# Side-chain replacements in a minibinder against a gene transfer agent protein

The target was a gene transfer agent family protein from Alphaproteobacteria. The site on it was mostly helical, formed by its N-terminal segment and a later stretch rich in hydrophobic and acidic residues.

Target sequence: MLLGDIIAHLDDEAVAAEALVQLDDLVLLGRVRDASSQAGVAPGAFAARAVRLFSDGAADEDWITMLGIMGQSAEPGLACLRRMVEFALRPPERSQTCEHGH

Starting minibinder, 89 residues: SAEEAEIERLRKEAQRNGAFQSGDPAARQREALALIKFFGLPDGMPPDRAARLARKKTRLSEIFARLAGIPLDHPEVREALDALERAIN

In silico complex, binder last:
């Protein structure tokens, strides 16, 4: 499975919603639910929009970070979604040891 | 050069997040080539999005090659660049 295939599949809101659940990350899911409620969209729609926002607008360093994490992951598709959703949720960041835009 | 400074900045960013940790040049080259190959072009994506991803793939392939010290005429790097031309045209 290639990165382009992952991005294309996550463009589907239902697929993105299922993938959010598969992350098994209740803190991140709560942040997504809060942000999507604020934006007036379903969580899956928020996630699909996050994927498009990342793929169309992320800087080279954001891509390098995501691809490095994905290359170390047993489940690159979920790592991809997690990273893209986190990008869309910036600047609310809970840890300084994760990622930030220096 | 400004370009070399940018590449060094991007290397440090990748290393901060767990990538390209090895001091062994061969291991970094293998990692870079694996990432270039993983960043494949989609079959089912709308053409305008596919073209944007192909342009990003080209840019990132060049960056990964530079981070690992792989010449841009390396066969696998060239393959990624040729895939962009096919996807756009």
């Amino acid at each position: 499975m290639l990165l382009g295939d992952i991005i294309a599949h996550l463009d589907d809101e239902a697929v993105a919603a299922e993938a959010l659940v598969q992350l098994d990350d209740l803190v991140l899911l709560g942040r997504v639910r809060d942000a999507s409620s604020q934006a007036g969209v379903a969580p899956g729609a928020f996630a699909a929009r996050a994927v498009r926002l990342f793929s169309d607008g992320a800087a080279d360093e954001d891509w390098i970070t995501m691809l490095g994490i994905m290359g170390q992951s047993a489940e690159p598709g979920l790592a991809c979604l997690r990273r893209m959703v986190e990008f869309a949720l910036r600047p609310p960041e809970r840890s300084q040891t994760c990622e930030h835009g220096h | 050069s400004a370009e070399e400074a940018e590449i060094e900045r991007l290397r440090k960013e990748a290393q901060r997040n767990g990538a390209f940790q090895s001091g062994d040049p061969a291991a970094r080259q293998r990692e870079a080539l694996a990432l270039i190959k993983f960043f494949g072009l989609p079959d089912g994506m709308p053409p305008d999005r596919a073209a944007r991803l192909a342009r990003k793939k080209t840019r990132l392939s060049e960056i990964f090659a530079r981070l690992a010290g792989i010449p841009l005429d390396h066969p696998e790097v060239r393959e990624a660049l040729d895939a962009l031309e096919r996807a756009i045209n």

Every structure and outcome here was computed, so the verdicts reflect predicted interface quality and no measured affinity.

In the starting design, binder helix 1 lay along target Glu61, Ile64 and Thr65. The end of helix 2 and the following loop met the target's N-terminus, while helix 3 covered target Trp63 and paired with nearby aspartates. Each variant was made from the best design so far and compared with it.

## Variant 1: E13V

Replacing Glu13 with valine in binder helix 1 made the design far more likely to bind, by the model. The glutamate had hydrogen-bonded to target Thr65 but also rested against Glu61, another acid. Valine gave up the bond and kept the Glu61 contact, and binder Glu6 no longer sat close to target Asp60. Less charge repulsion probably outweighed the lost bond. E13V was carried forward.

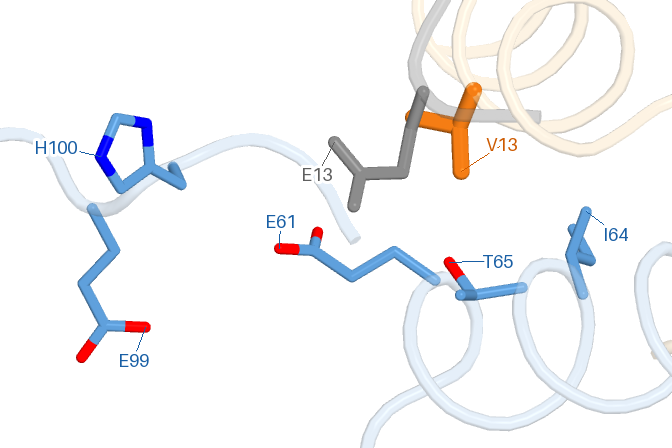
E13V, with the old side chain gray, the new one orange, and target residues including Glu61, Ile64 and Thr65 blue. In every panel, a dashed line is a polar contact in that particular model; only those that persist from model to model count as bonds in the text.

## Variant 2: L10F and P42M

With L10F in helix 1 and P42M in the loop after helix 2, predicted binding became far less likely. Phe10 kept leucine's contacts with target Glu61 and Ile64 and added Asp60. Pro42 had rested on target Gly4 and Asp5, whereas methionine only grazed Gly4, and binder Gly40 lost its backbone hydrogen bond to that glycine. Proline's rigidity may have shaped the loop, though either replacement could have done the harm.

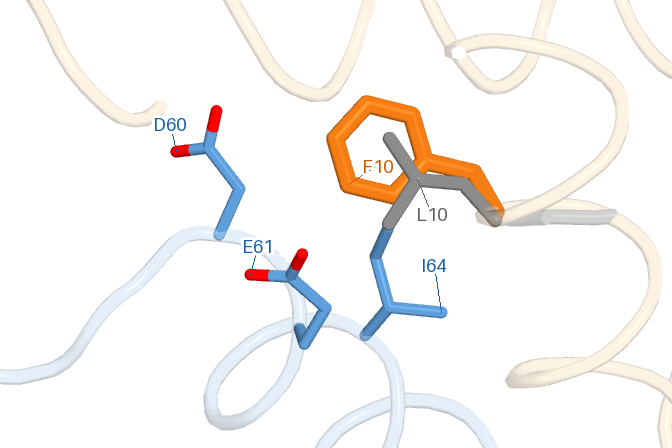
L10F beside target Asp60, Glu61 and Ile64.

## Variant 3: N17K

The model rated N17K, in helix 1, far less likely to bind. Asn17 had both touched and hydrogen-bonded to target Thr65. Lysine kept the contact without the bond, and the binder shifted on the target. A long, charged side chain seemed a poor substitute for a neutral amide here.

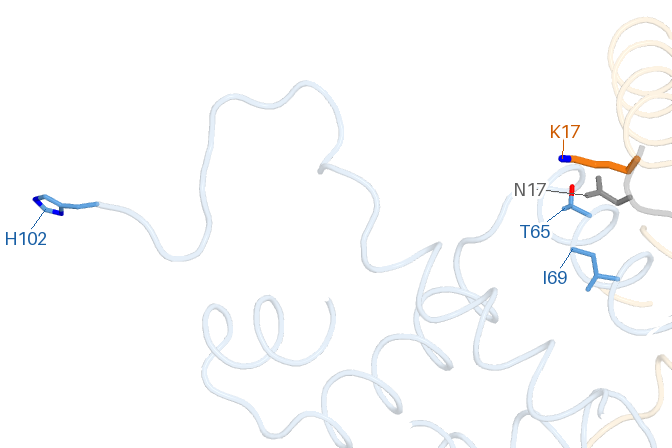
N17K near target Thr65 and Ile69.

## Variant 4: R49K

R49K, in helix 3, left the design far less likely to bind in the prediction. Arg49 had formed a salt bridge with target Asp11 and a hydrogen bond with Ser55, while lysine scarcely reached Asp11. Binder Leu60 and Ile63 also came away from target Asp60. Charge alone was apparently insufficient: arginine's longer reach and branched tip can engage partners that lysine cannot span.

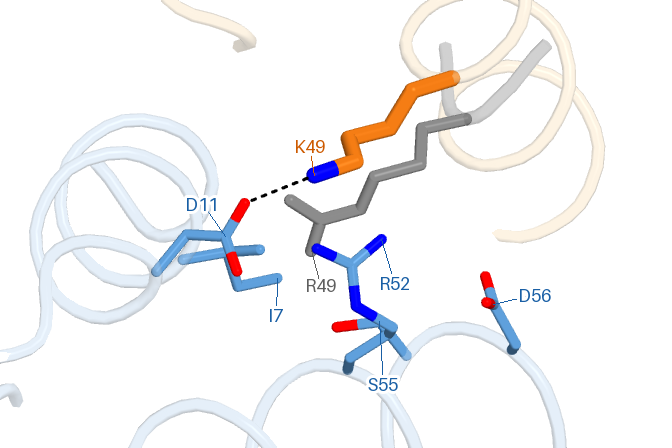
R49K among target Asp11, Arg52, Ser55 and Asp56.

## Variant 5: R9P

The helix 1 replacement R9P was about as likely to bind as the best design so far, by the model. Arginine's salt bridge with target Glu61 vanished, and proline made no lasting contact. Elsewhere, binder Val13 reached target Thr65 and binder Leu60 left target Asp60. The bridge appeared dispensable, and proline's tendency to disturb helices brought no evident penalty. Arg9 was retained.

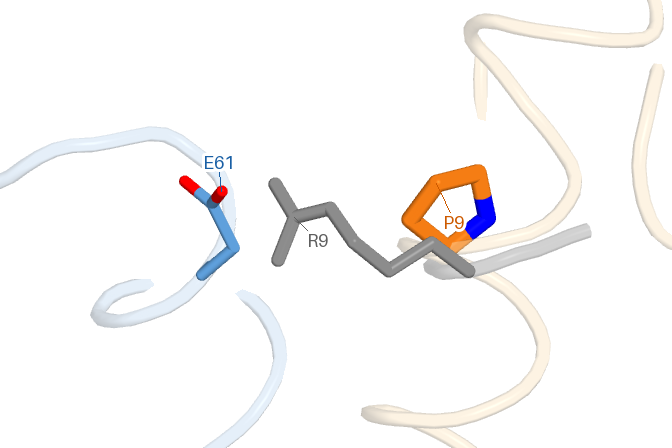
R9P opposite target Glu61.

## Variant 6: G18L and L53V

Combining G18L, in the loop after helix 1, with L53V in helix 3 made binding far less likely according to the model. Gly18 had brushed target Gln72, and Leu53 had nestled against target Ile7 and Trp63. The variant could not be placed reliably, so its contacts were unknown. Leucine may have strained the loop, or the shorter valine may have left a gap.

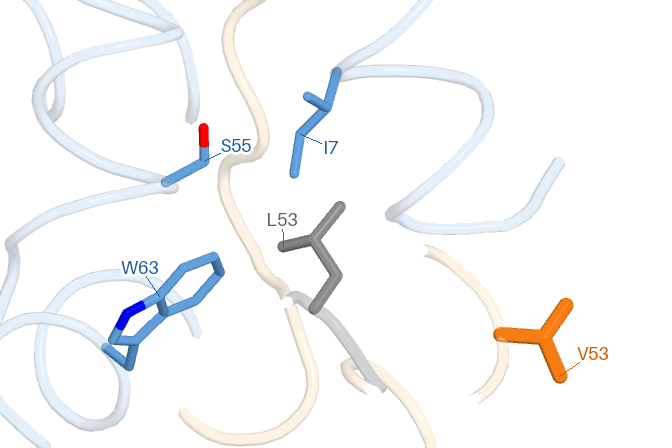
L53V, overlaid on the earlier design's pose, with target Ile7, Ser55 and Trp63.

## Variant 7: G18N and R52L

G18N in that loop, paired with R52L in helix 3, was far less likely to bind in the calculation. Gly18 had only skimmed target Gln72, but binder Arg52 had made a salt bridge with target Asp56, which leucine cannot form. No trustworthy arrangement of the complex emerged. Both variants lacking Gly18 fared badly, hinting that the loop needed glycine's flexibility, but neither tested that alone.

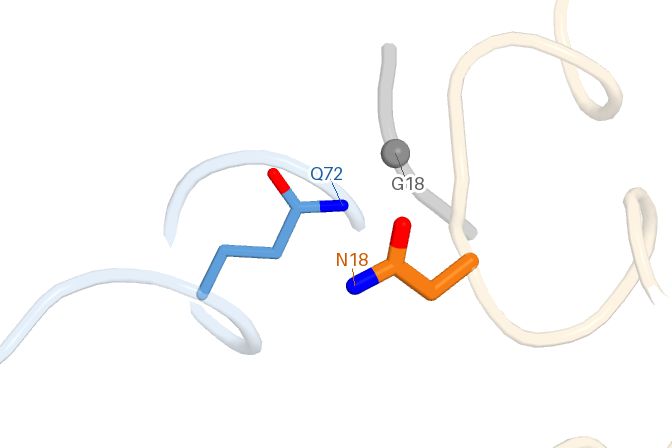
G18N next to target Gln72.

## Variant 8: I63R

Introducing I63R into helix 3 lowered the predicted likelihood of binding. Ile63 had leaned on target Asp60, and arginine turned this into a salt bridge. However, the binder shifted: its Phe38 lost contact with target Leu2 and its backbone hydrogen bond to Leu3, and its Glu6 again approached target Asp60. The new charge pair seemed to cost more elsewhere than it gained locally.

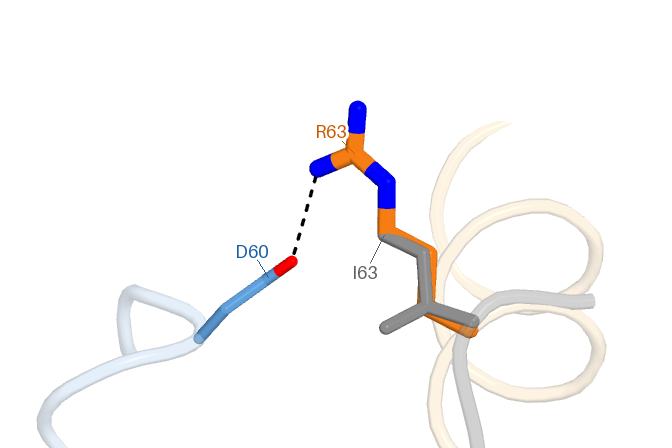
I63R and target Asp60, with the old binder overlaid on the new pose.

## Variant 9: F38L and F64K

By the model, F38L in helix 2 together with F64K in helix 3 was far less likely to bind. Phe38 had contacted target Leu2, Leu3, Leu67 and Met70, and Phe64 had covered target Ile64 and Leu67. The variant's position on the target was too uncertain to interpret. Shrinking one side chain and charging the other plausibly spoiled the fit to this hydrophobic patch, in unknown proportions.

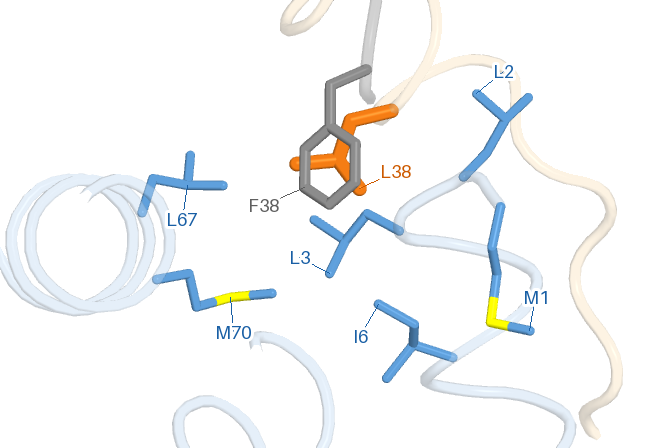
F38L, overlaid on the earlier design's pose, among target Leu2, Leu3, Leu67 and Met70.

## Variant 10: L53F

The helix 3 variant L53F came out less likely to bind in the model. Phenylalanine preserved leucine's contacts with target Ile7 and Trp63 and added Gly4, while binder Phe39 gained target Leu67. These additions did not explain the decline, although the ring may have fitted the space less comfortably.

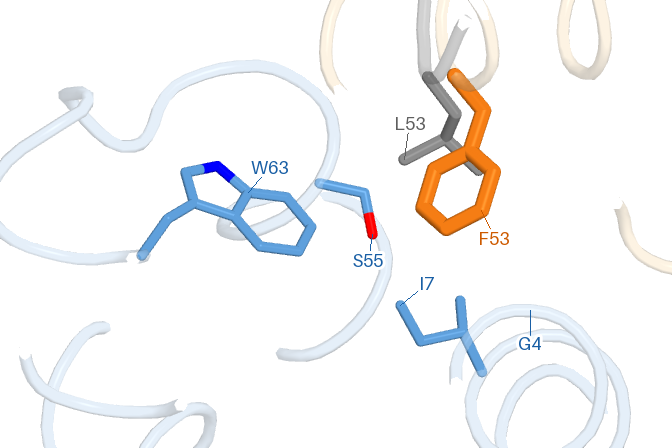
L53F facing target Gly4, Ile7 and Trp63.

## Variant 11: A19R

A19R, in the loop after helix 1, made the design more likely to bind, as computed. Ala19 had hardly reached target Gly68. Arginine lay against it and hydrogen-bonded to the backbone of target Leu67, and binder Asn17 gained a backbone hydrogen bond to target Gln72. Glycine leaves the nearby main chain accessible, which probably suited a long hydrogen-bond donor. A19R joined E13V in the best design so far.

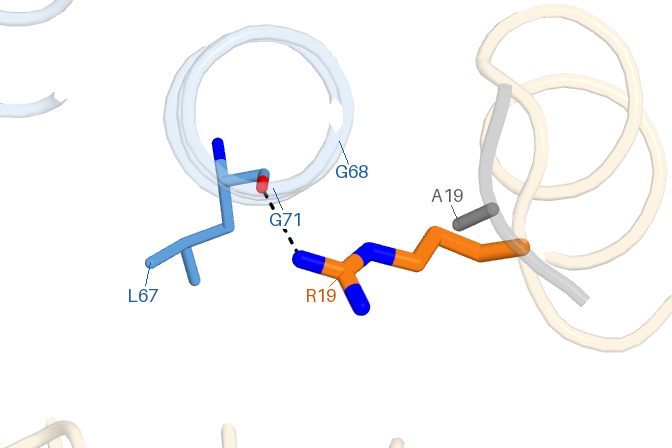
A19R alongside target Leu67, Gly68 and Gly71.

## Variant 12: R19W

Changing that loop residue again, with R19W, made predicted binding far less likely. Tryptophan still lay against target Gly68 but lacked arginine's hydrogen bond to the Leu67 backbone. Added contacts from binder Arg59 and Phe64 did not compensate. The missing bond, perhaps along with the awkward bulk of the indole, was a plausible cause.

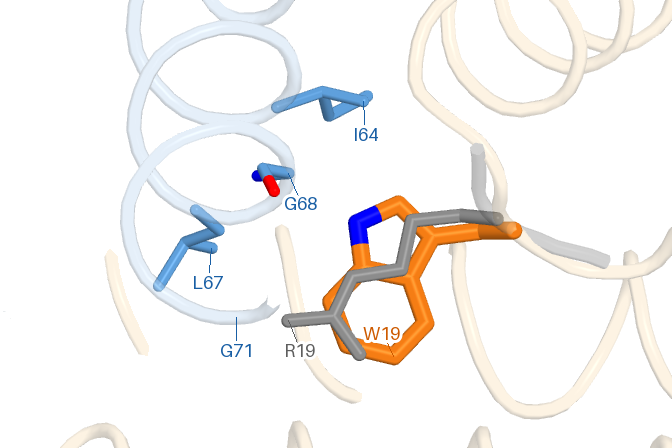
R19W with target Ile64, Leu67, Gly68 and Gly71.

## Variant 13: F38Y

F38Y in helix 2 left the modelled likelihood of binding essentially unchanged. Tyrosine kept the backbone hydrogen bond with target Leu3 and the contacts with Leu3, Leu67 and Met70, but lost Leu2. Binder Arg49 added a salt bridge with target Asp56. Either aromatic ring seemed adequate for this patch, and Phe38 stayed.

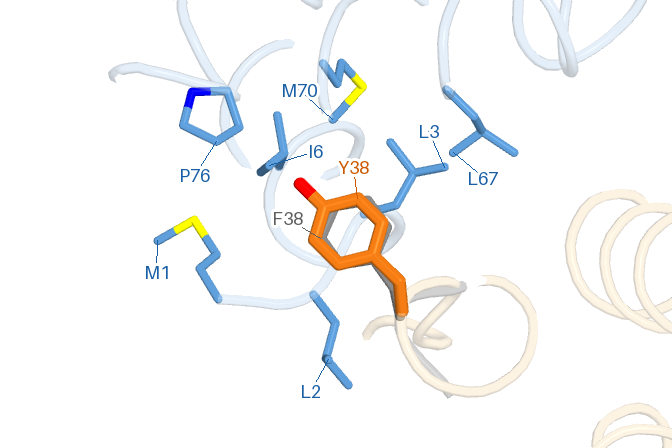
F38Y amid target Leu2, Leu3, Ile6, Leu67 and Met70.

## Variant 14: K57F and I63V

The helix 3 pair K57F and I63V was far more likely to bind, by the model. Lys57 had made no persistent contact, whereas phenylalanine reached target Leu3, Gly4 and Trp63. Val63 gave up isoleucine's contact with target Asp60 and only brushed Ile64. Binder Arg49 and Arg52 gained interactions with target Asp56, as did binder Pro42 with target Asp5.

A ring spanning both segments of the site offered the most obvious explanation, but neither replacement was tested alone. Both were carried forward.

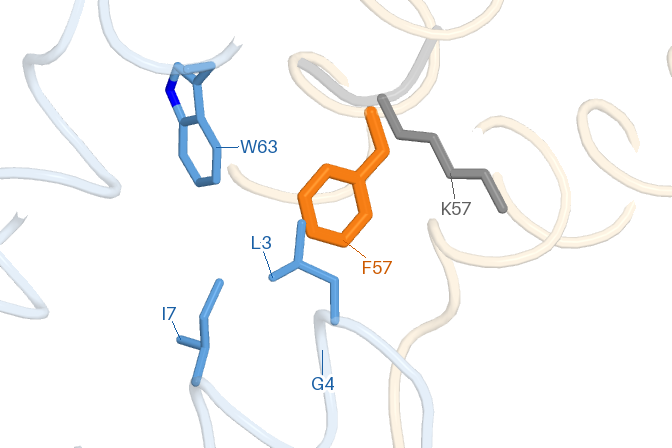
K57F with target Leu3, Gly4, Ile7 and Trp63.

## Variant 15: R19Y

With R19Y in the loop after helix 1, the design was about equally likely to bind in the prediction. Tyrosine reproduced arginine's hydrogen bond to the target Leu67 backbone, added one to the Gly68 backbone and rested on both residues, while binder Phe64 lost touch with Leu67. Set beside alanine and tryptophan, this suggested that bonding to the backbone mattered more than charge. Arg19 remained.

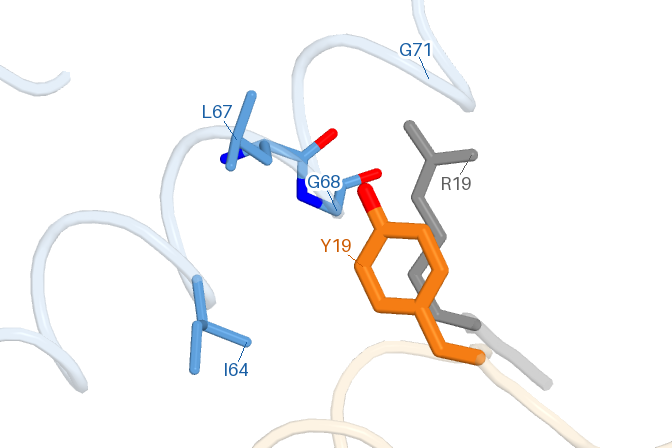
R19Y near target Ile64, Leu67, Gly68 and Gly71.

## Variant 16: L10V and N17R

Together, L10V and N17R in helix 1 made the design less likely to bind, according to the model. Leu10 had touched target Asp60, Glu61 and Ile64, and valine kept only Ile64. Arg17 extended asparagine's contact with target Thr65 to Gly68 and Ile69 and made a backbone hydrogen bond to Gln72, but came close to the positive target Arg83. Lost packing, repulsion or both could have been responsible.

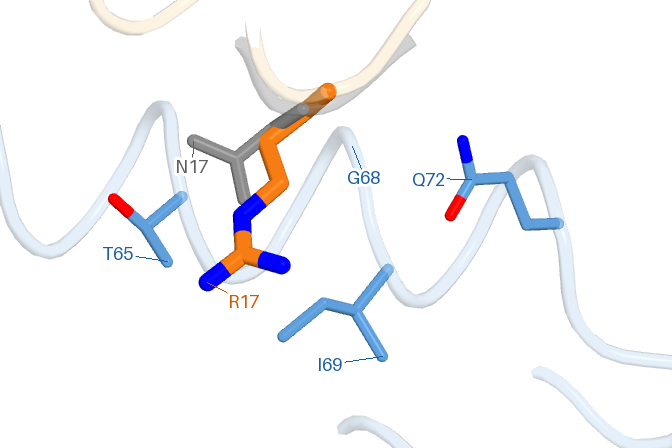
N17R beside target Thr65, Gly68, Ile69 and Gln72.

## Variant 17: F39V and L60P

Pairing F39V, in the loop after helix 2, with L60P in helix 3 made computed binding far less likely. Val39 still met target Leu3 and Leu67, as phenylalanine had. Pro60 kept leucine's contact with target Trp63 but lost Asp60, and other contacts rearranged across the interface. Proline within this central helix may have distorted it, though the smaller side chain at binder position 39 could also have contributed.

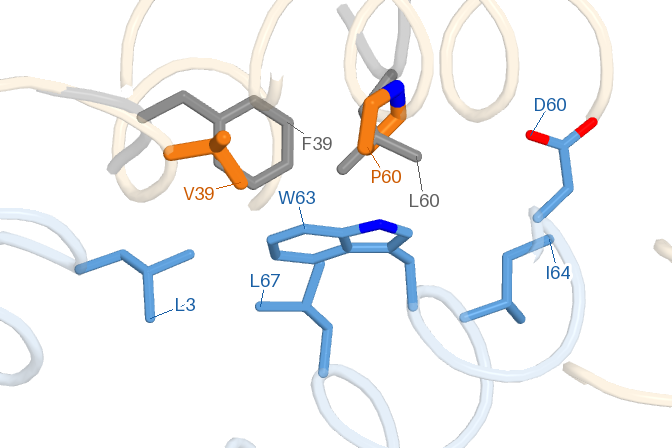
F39V and L60P with target Leu3, Asp60, Trp63 and Leu67.

## Variant 18: F39Y

The model judged the loop replacement F39Y less likely to bind. Tyrosine touched the same target residues as phenylalanine, Leu3 and Leu67. Farther away, binder Arg49 and Arg52 lost interactions with target Asp56, and binder Lys56 lost its hydrogen bond to the target Ala58 backbone. Accommodating a hydroxyl among leucines may have nudged helix 3 from its polar partners.

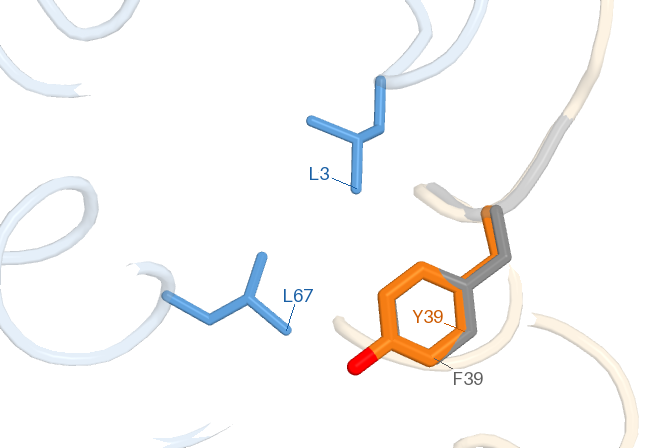
F39Y next to target Leu3 and Leu67.

## Variant 19: N17Q

N17Q in helix 1 made predicted binding neither more nor less likely to any clear degree. Glutamine retained asparagine's contact with target Thr65, reached Gly68 and made a backbone hydrogen bond to Gln72. A longer neutral amide appeared acceptable, but its extra contacts brought no evident benefit. Asn17 was kept.

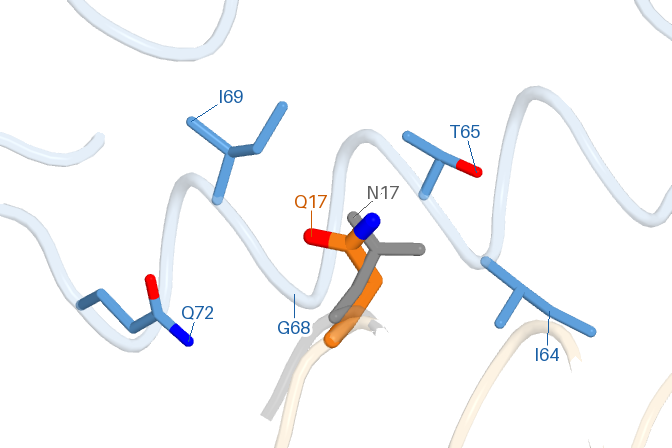
N17Q among target Thr65, Gly68, Ile69 and Gln72.

## The resulting design

The best design overall was variant 14, carrying E13V, A19R, K57F and I63V. By the model, it was far more likely to bind than the start, and its interface was predicted with confidence.

Final sequence: SAEEAEIERLRKVAQRNGRFQSGDPAARQREALALIKFFGLPDGMPPDRAARLARKFTRLSEVFARLAGIPLDHPEVREALDALERAIN

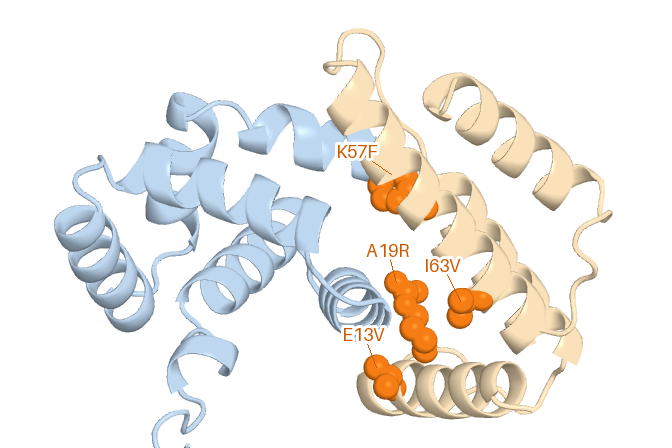
The whole final complex, with the target pale blue, the binder pale orange, and the side chains of E13V, A19R, K57F and I63V as orange spheres.

## What this target wants from a binder

The predictions favored hydrophobic cover over target Leu3, Ile7, Trp63, Ile64 and Leu67, supplied by binder Phe38, Phe39, Phe57 and Phe64 with Leu10, Leu53 and Leu60. Several of these were changed only in pairs, leaving their individual weight uncertain. Fit was specific: tyrosine was tolerated at binder position 38 but disfavored at 39, and leucine outperformed phenylalanine at 53.

Around that core, the model preferred binder Arg49 to lysine for reaching target Asp11 and Ser55, while binder Arg52, Lys56 and Arg59 paired with target Asp56 or Asp60. It also favored nonpolar valine at binder position 13, a neutral amide at 17, and a side chain at 19 that bonded to the target Leu67 backbone, as arginine and tyrosine did. Backbone hydrogen bonds from binder Phe38 and Gly40 held the target's N-terminal segment.

The predictions argued against glutamate at binder position 13, lysine at 17, tryptophan at 19 and arginine at 63. Less directly, paired replacements cautioned against removing binder Gly18 or Pro42, or putting proline at 60. Added contacts alone did not ensure a better prediction, so each was best judged alongside what changed in the rest of the interface.